# Sequence changes in a minibinder against a Clostridium BclA-domain protein

Target sequence: MSSASLYSFTPPSTNITINETGFYRIYYTALTTSSNEITEVFIGGAPVPGSAQKSPGNNEVVGLVDAQVATAPAILKIRNVDTQNITIAPATTIPGTTTNTVTASVAILKIM

Starting minibinder, 67 residues: SSYLLLQIISTKLANGRLHVKTRVREFDADDNKLLSEEIDEYEGPPGFSPFLDFKNDDDDPDPVKIN

In silico complex, binder last:
């Protein structure tokens, strides 16, 4: 059996499993082709209070959330809570290269 | 302790589906040393986003791991 890593996930699932209790800082960004996006962070199937936020501008999603995981393992989800799909935009190739831009990022840090 | 950085690079294919590269890195939180890195590639339906629950559509064929 693989070890007790702090985080686990199995794409294509959107679930991220956090395997230890504690306090976590979660940062996420996405370049989108949609607008008026609303996202919310869920832990264990419940929204993290104060985590619902509207995108700061058209075609982007940004979120920063500090959240407690009181019981582990817990499933973290970063969710679209509006009725419209949020669509991640295609990457741009950096001119003169074969390198594509990052289109979305998630960072998770245990802070306590 | 450690922190996790997940990155998605999504591009459109000629057939309208997405090629999605994921990079998952874990770092030591004290010295920022890279502890592990996993890179995977998928072909998936429009709106496929492996870390982000952004899509409300469930009629498209499931994503397929390429590598």
């Amino acid at each position: 059996m693989s070890s007790a890593s702090l985080y686990s996930f199995t794409p294509p699932s959107t679930n991220i499993t956090i395997n230890e209790t504690g306090f976590y800082r979660i940062y996420y960004t996405a370049l989108t082709t949609s607008s008026n996006e609303i996202t919310e962070v869920f832990i264990g199937g419940a929204p993290v209070p104060g985590s619902a936020q509207k995108s700061p501008g058209n075609n982007e999603v940004v979120g920063l959330v500090d959240a407690q995981v009181a019981t582990a393992p817990a499933i973290l989800k970063i969710r679209n809570v509006d009725t419209q799909n949020i669509t991640i935009a295609p990457a741009t190739t950096i001119p003169g290269t074969t390198t594509n831009t990052v289109t979305a990022s998630v960072a998770i840090l245990k802070i306590m | 302790s450690s922190y996790l950085l997940l990155q998605i690079i999504s591009t459109k294919l000629a057939n309208g589906r997405l090629h999605v590269k994921t990079r998952v890195r874990e770092f030591d939180a004290d010295d920022n040393k890279l502890l592990s890195e996993e890179i995977d590639e998928y072909e998936g339906p429009p709106g496929f986003s492996p870390f982000l629950d952004f899509k409300n559509d469930d009629d498209d064929p499931d994503p397929v791991k390429i590598n």

The target was a BclA C-terminal domain-containing protein from Clostridium. The binder's first strand paired with the target strand from Thr103 to Ile108, while a binder loop made backbone hydrogen bonds to target Ile78, Asn80 and Ile86. Target Phe9, Pro11 and Pro12 offered a nonpolar loop surface to several binder side chains.

Nothing was measured experimentally: all structures and binding effects were computational predictions. Each mutant was made from, and compared with, the best design so far, called the reference.

## L52I+N56D

Versus the reference, L52I+N56D was predicted to bind about equally well. Binder Leu52 had touched only target Ile78, whereas Ile52 also reached Thr39, Arg79, Asn80 and Ile86. Binder Asp56, however, lacked the hydrogen bond that Asn56 had made to target Asn85. Gains and losses may have cancelled, and the starting design remained the reference.

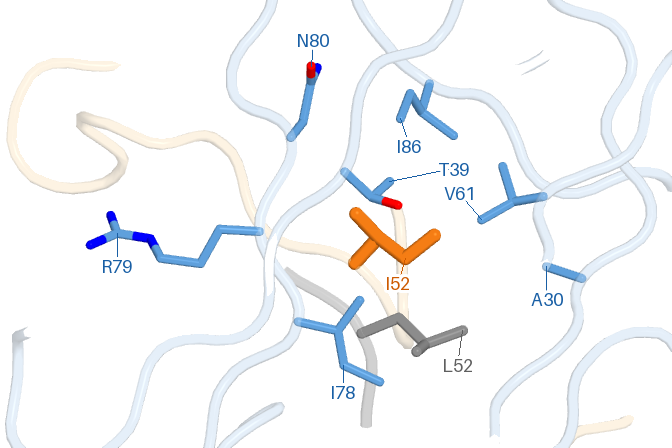
L52I, with the old side chain in gray, the new one in orange, and target residues including Thr39, Ile78 and Ile86 in blue. Here and below, any dashes link polar atoms that lie close in one sampled model; the text follows the consensus of the predictions, so the two can differ.

## S2W+Q7K

Were the binder to take on S2W+Q7K, the expected result would be little change in binding. Binder Trp2 traded serine's backbone hydrogen bond to target Tyr7 for contacts with Leu6, Tyr24 and Lys110 and hydrogen bonds to Glu20 and Lys110. Binder Lys7 rested on target Val102, as Gln7 had. The wider footprint brought no computed advantage, and neither change was kept.

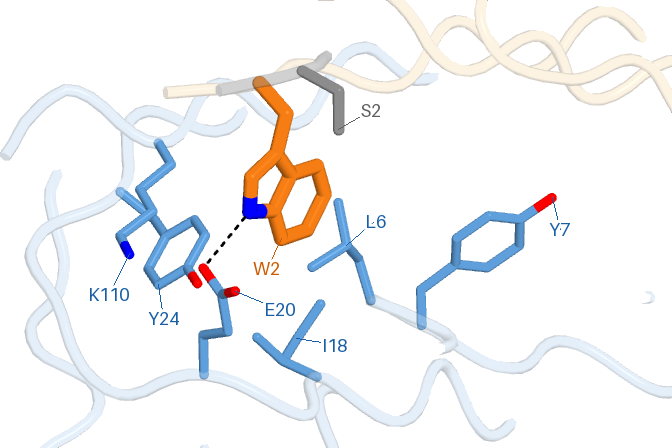
S2W with target Leu6, Tyr7, Glu20, Tyr24 and Lys110.

## L6I+I8V

The predicted effect of L6I+I8V on binding was favorable. Binder Ile6 retained leucine's contacts with target Phe9 and Val106 and added Ile16, while binder Val8 preserved the interactions with target Thr103 and Ala104. Nearby, binder Leu4 also reached target Ile16. Both new side chains are β-branched, which suits a strand, and may have fitted this nonpolar surface better, though their contributions could not be separated. This mutant became the reference.

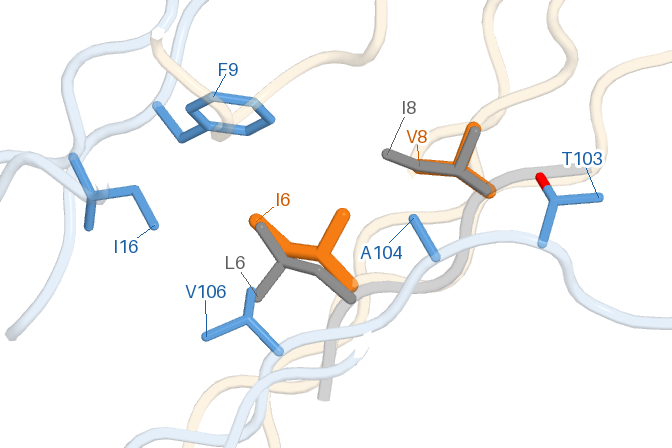
L6I+I8V with target Phe9, Ile16, Thr103, Ala104 and Val106.

## S10A+F48Y

On this prediction, S10A+F48Y would leave binding much the same. Binder Ala10 lost serine's side-chain hydrogen bond to target Thr103 but held the backbone bonds to Ala91 and Thr103, which suggested that the hydroxyl was dispensable. Binder Tyr48 only grazed target Pro12, where Phe48 had rested. The reference stood.

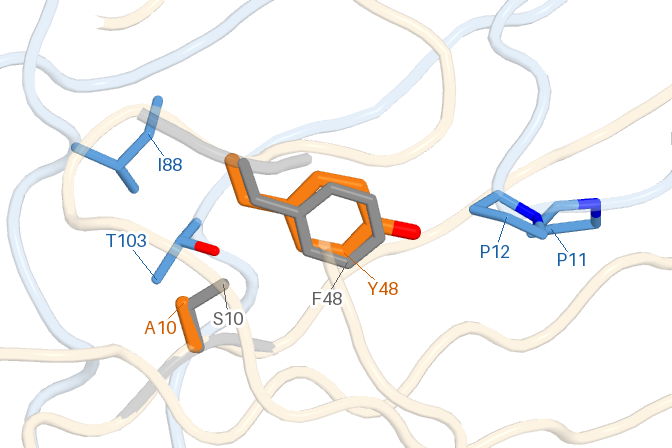
S10A+F48Y with target Pro11, Pro12, Ile88 and Thr103.

## Y3H+L18S

As a variant of the reference, Y3H+L18S was a weaker predicted binder. Binder Tyr3 had lain against target Leu109, and binder Leu18 against target Ile88. Neither replacement held a consistent contact, and the binder shifted on the target. The smaller, more polar side chains probably removed nonpolar support, and both changes were dropped.

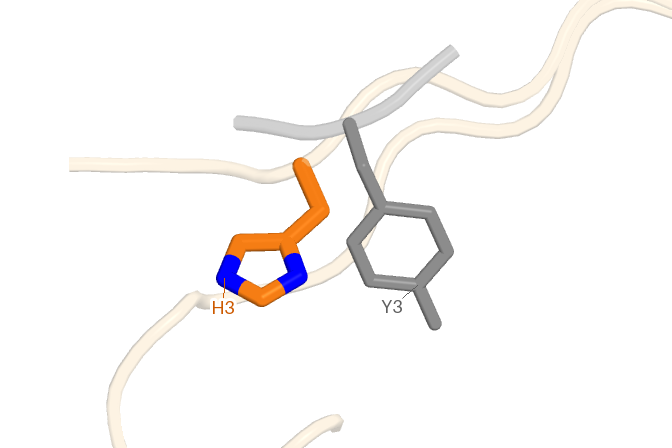
Y3H, with the old binder laid onto the new pose.

## D40V+F51L

Versus the reference, D40V+F51L was computed to bind better. Binder Asp40, on the third strand, had scarcely reached target Pro11; Val40 settled against it, as did binder Thr22 and Val24. In the binder loop, Leu51 kept phenylalanine's contacts with target Phe9, Ser105 and Val106 but gave up Ile16, Ile78 and Ala104.

A nonpolar neighbor plausibly suited the proline ring better than a carboxylate, and the smaller leucine may have eased the fit. Neither was tested alone, and both passed into the new reference.

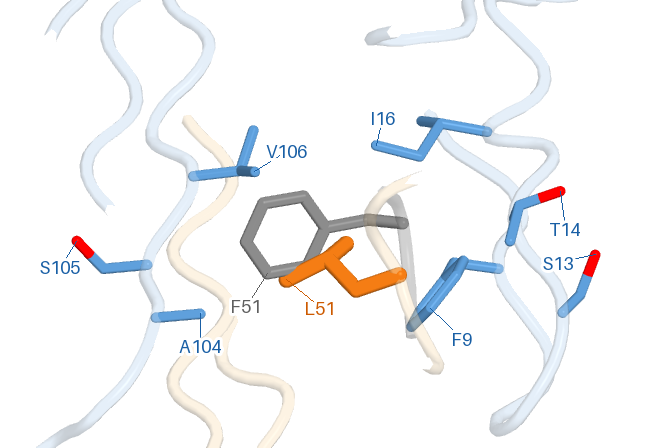
F51L with target Phe9, Ile16, Ala104, Ser105 and Val106.

## I6K+K55L

With I6K+K55L, the predicted result was a large loss of binding. Binder Lys6 hydrogen-bonded to the backbone of target Thr14 but lost isoleucine's contact with Phe9, and the pose moved. Binder residue 55 went from marginal contact to none that persisted. The likeliest cause was the cost of placing a charge among nonpolar side chains at position 6. The mutant was discarded.

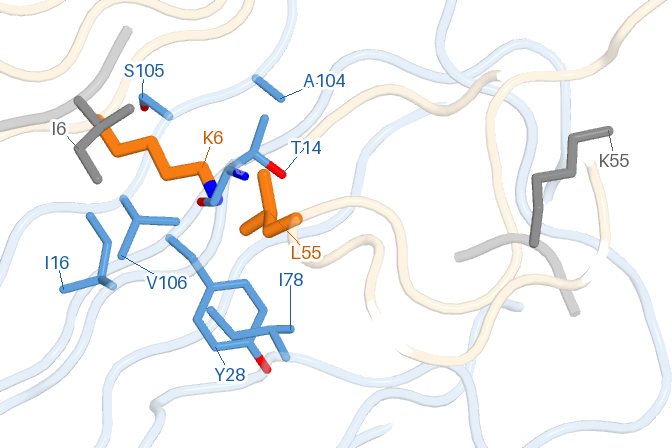
I6K+K55L with target Thr14, Ile16, Ile78 and Val106.

## S10A+P63F

S10A+P63F had no appreciable effect on modelled binding. Binder Ala10 again preserved the backbone hydrogen bonds to target Ala91 and Thr103, and binder residue 63 had no lasting target contact as either proline or phenylalanine. The reference was retained.

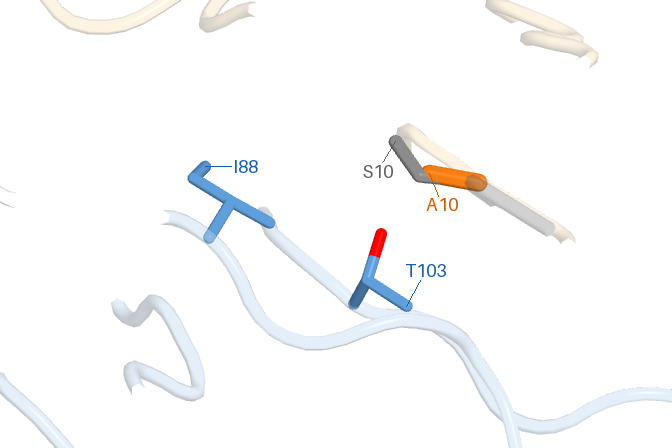
S10A with target Ile88 and Thr103.

## Q7D+N56T

On this prediction, Q7D+N56T would make binding essentially no different. Binder Asp7 stayed against target Val102. Binder Thr56 formed hydrogen bonds to target Asn85, which Asn56 had only brushed in this reference. Such bonds may merely have replaced bonds to water. Neither change was carried forward.

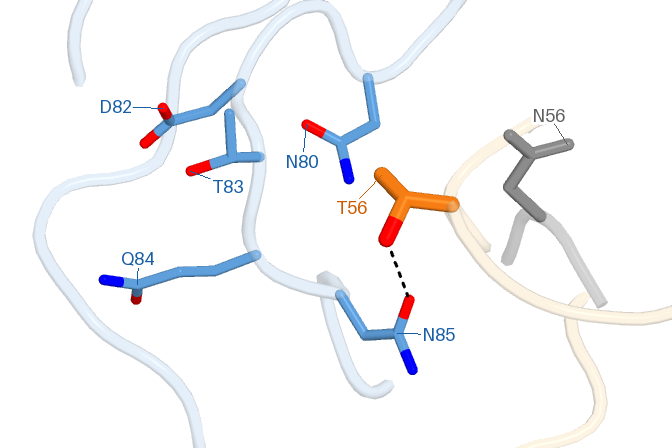
N56T with target Asn80, Asp82, Gln84 and Asn85.

## S2K+F54M

As a variant of the reference, S2K+F54M was predicted to be about as effective a binder. Binder Lys2 kept the backbone bond to target Tyr7. Binder Met54 still engaged target Asn80 and Ile86, but lost phenylalanine's contacts with Thr39, Arg79 and Ile88 and its backbone pairing with Ile86. The contacts did not explain why this cost so little. The reference stayed unchanged.

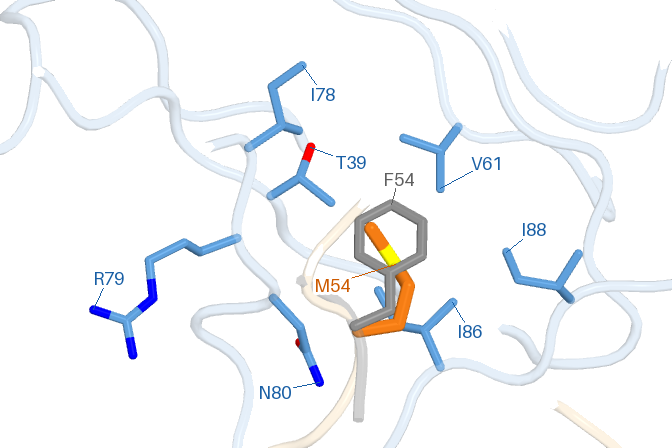
F54M with target Thr39, Arg79, Asn80, Ile86 and Ile88.

## L4W+K55L

Versus the reference, L4W+K55L was predicted to bind worse. Binder Trp4 remained backbone-paired with target Ile108, but its side chain left that residue for Ser8 and Phe9, and binder Ser2 lost its bond to target Tyr7. Binder Leu55 gained contact with target Asn85. The indole may have been too bulky for leucine's place, although K55L could have contributed. Both were dropped.

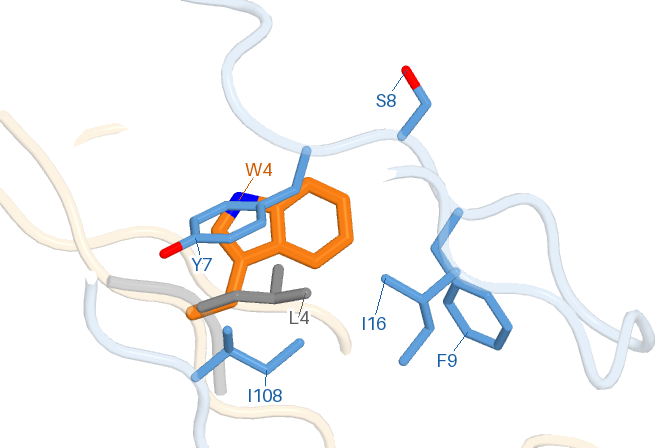
L4W with target Tyr7, Ser8, Phe9 and Ile108.

## A29G+L51I

Were the binder to take on A29G+L51I, a loss of binding would be expected. Binder Ile51 gained target Ala104 but lost leucine's contact with Phe9, while binder Gly29 gave up a faint contact with target Leu109. Branching closer to the backbone may have fitted position 51 poorly, or glycine may have loosened its own loop. The reference stood.

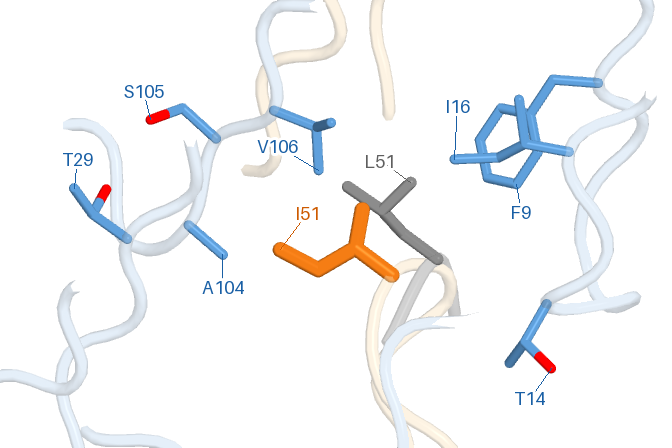
L51I with target Phe9, Ala104, Ser105 and Val106.

## E38R+K55A

The computed effect of E38R+K55A on binding was roughly neutral. Binder residue 38 stayed at the fringe of target Pro11 with either charge, and binder Ala55 skimmed target Asn85 as lysine had. New hydrogen bonds from binder Tyr42 and Asn56 to the target backbone brought no evident benefit. The mutant was not adopted.

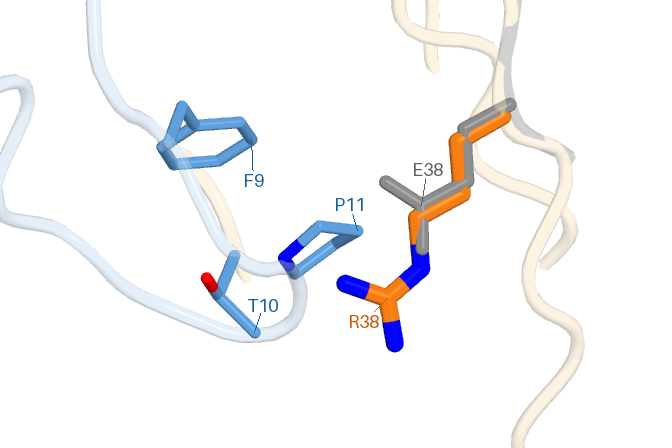
E38R with target Phe9, Thr10 and Pro11.

## L5I+P50I

On this prediction, L5I+P50I would make binding weaker. Binder Ile5 made firmer contact with target Ala107, and binder Ile50 reached target Phe9 and Pro11 as well as Pro12. Further along the loop, binder Asp53 and Phe54 lost target Thr14 and Thr39, respectively. Proline's rigidity may have held that loop in a useful shape. Neither change was kept.

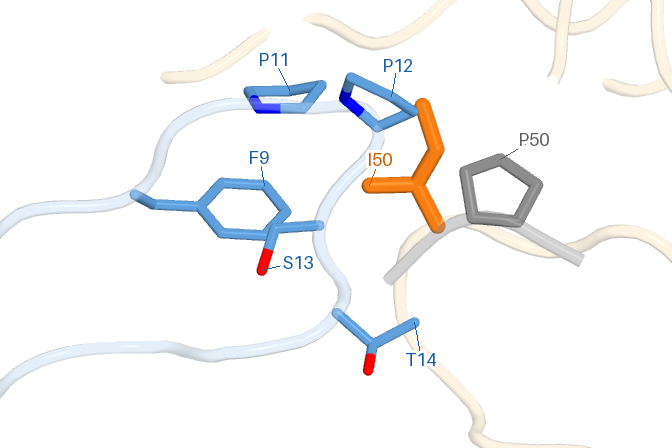
P50I with target Phe9, Pro11, Pro12 and Thr14.

## Y3F+L51E

As a variant of the reference, Y3F+L51E was modelled as a weaker binder. Binder Phe3 retained target Leu109 and added Ala107. Binder Glu51 touched target Phe9 and Pro11 but abandoned Ser105 and Val106. A carboxylate in this largely nonpolar setting seemed a likelier cause than the conservative aromatic change. The mutant was set aside.

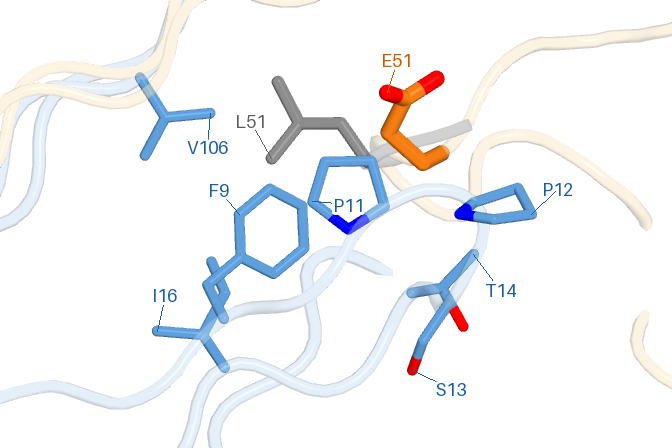
L51E with target Phe9, Pro11, Ile16 and Val106.

## I6R+V40M

Versus the reference, I6R+V40M was predicted to bind far worse. The binder could not be placed reliably, so no new contacts could be read. Binder Ile6 had met target Phe9 and Ile16, and binder Val40 had met target Pro11. As with I6K, a charge at position 6 was a plausible cause, though a role for methionine could not be excluded. The reference was retained.

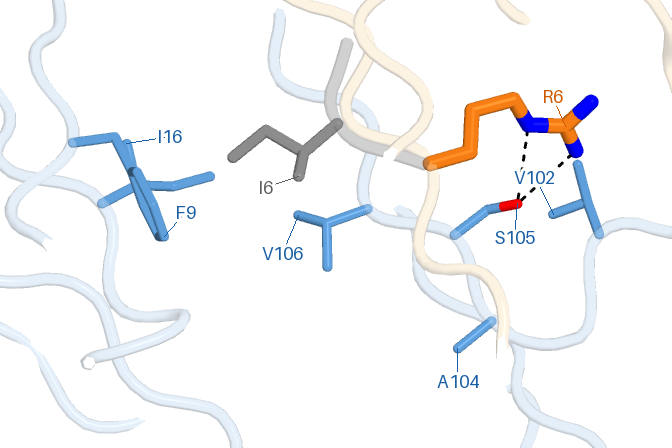
I6R with target Phe9, Ile16, Ala104 and Val106.

## Q7R+V24E

With Q7R+V24E, the expected result was a loss of binding. Binder Arg7 stayed on target Val102, while binder Glu24 kept target Phe9 but lost valine's contact with Pro11. Binder Thr22 also lost target Pro11. Since position 7 had tolerated either charge in earlier mutants, suspicion fell on the glutamate beside this nonpolar patch. Both changes were dropped.

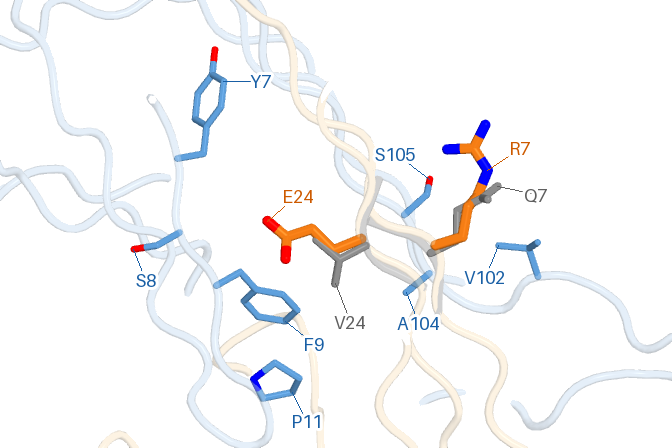
Q7R+V24E with target Phe9, Pro11 and Val102.

## I9P+K55R

I9P+K55R had little effect on predicted binding. Binder Pro9 touched target Asn100 instead of Val102, and binder Ser10 lost a backbone bond to target Thr103. Binder Arg55 gained contact with target Asn85 and a hydrogen bond to Thr87, perhaps compensating. The reference did not change.

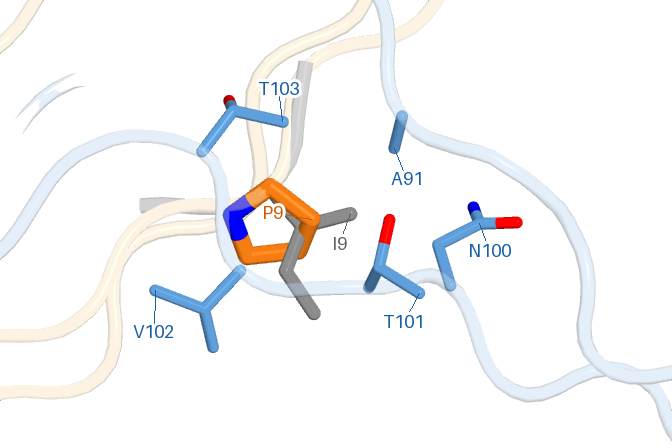
I9P with target Asn100, Val102 and Thr103.

## L6I+I8V+D40V+F51L

The best design overall carried L6I+I8V+D40V+F51L. It was predicted to bind better than the starting design, and its interface was modelled with confidence.

Final sequence: SSYLLIQVISTKLANGRLHVKTRVREFDADDNKLLSEEIVEYEGPPGFSPLLDFKNDDDDPDPVKIN

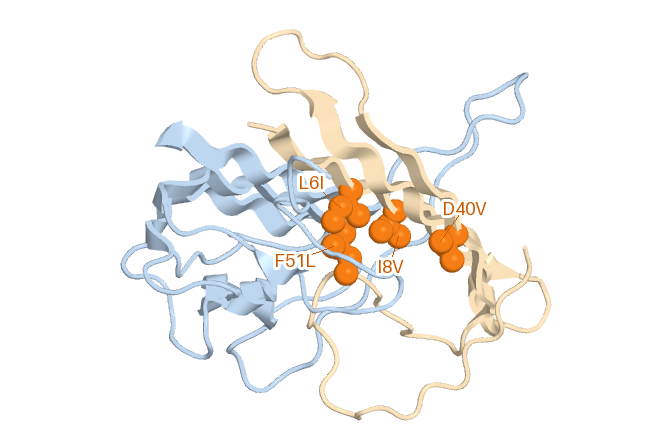
The final complex, with the target in pale blue, the binder in pale orange, and the side chains changed by L6I+I8V+D40V+F51L as orange spheres.

## What the predictions favored

The predictions favored a binder strand paired with target Thr103 to Ile108 and carrying moderately sized aliphatic side chains: Leu4 against target Tyr7 and Ile108, Ile6 against target Phe9 and Ile16, and Val8 against target Ala104. An aromatic residue at binder position 3 covered target Leu109.

They also favored nonpolar cover for target Phe9, Pro11 and Pro12, supplied by binder Val24, Val40, Pro50 and Leu51. Binder Asp53, which was never varied, formed salt bridges with target Lys77 and Arg79, and binder position 54 accepted phenylalanine or methionine against target Ile86. Binder positions 2, 7, 10, 38, 56 and 63 tolerated substitutions, and extra contacts at the margins did not improve predicted binding.

Because changes came in pairs, individual liabilities remained inferences. The clearest thing to avoid was a positive charge at binder position 6. The predictions also disfavored mutants with an acid at 24 or 51, tryptophan at 4, isoleucine at 50 or 51, or smaller polar residues at 3 and 18.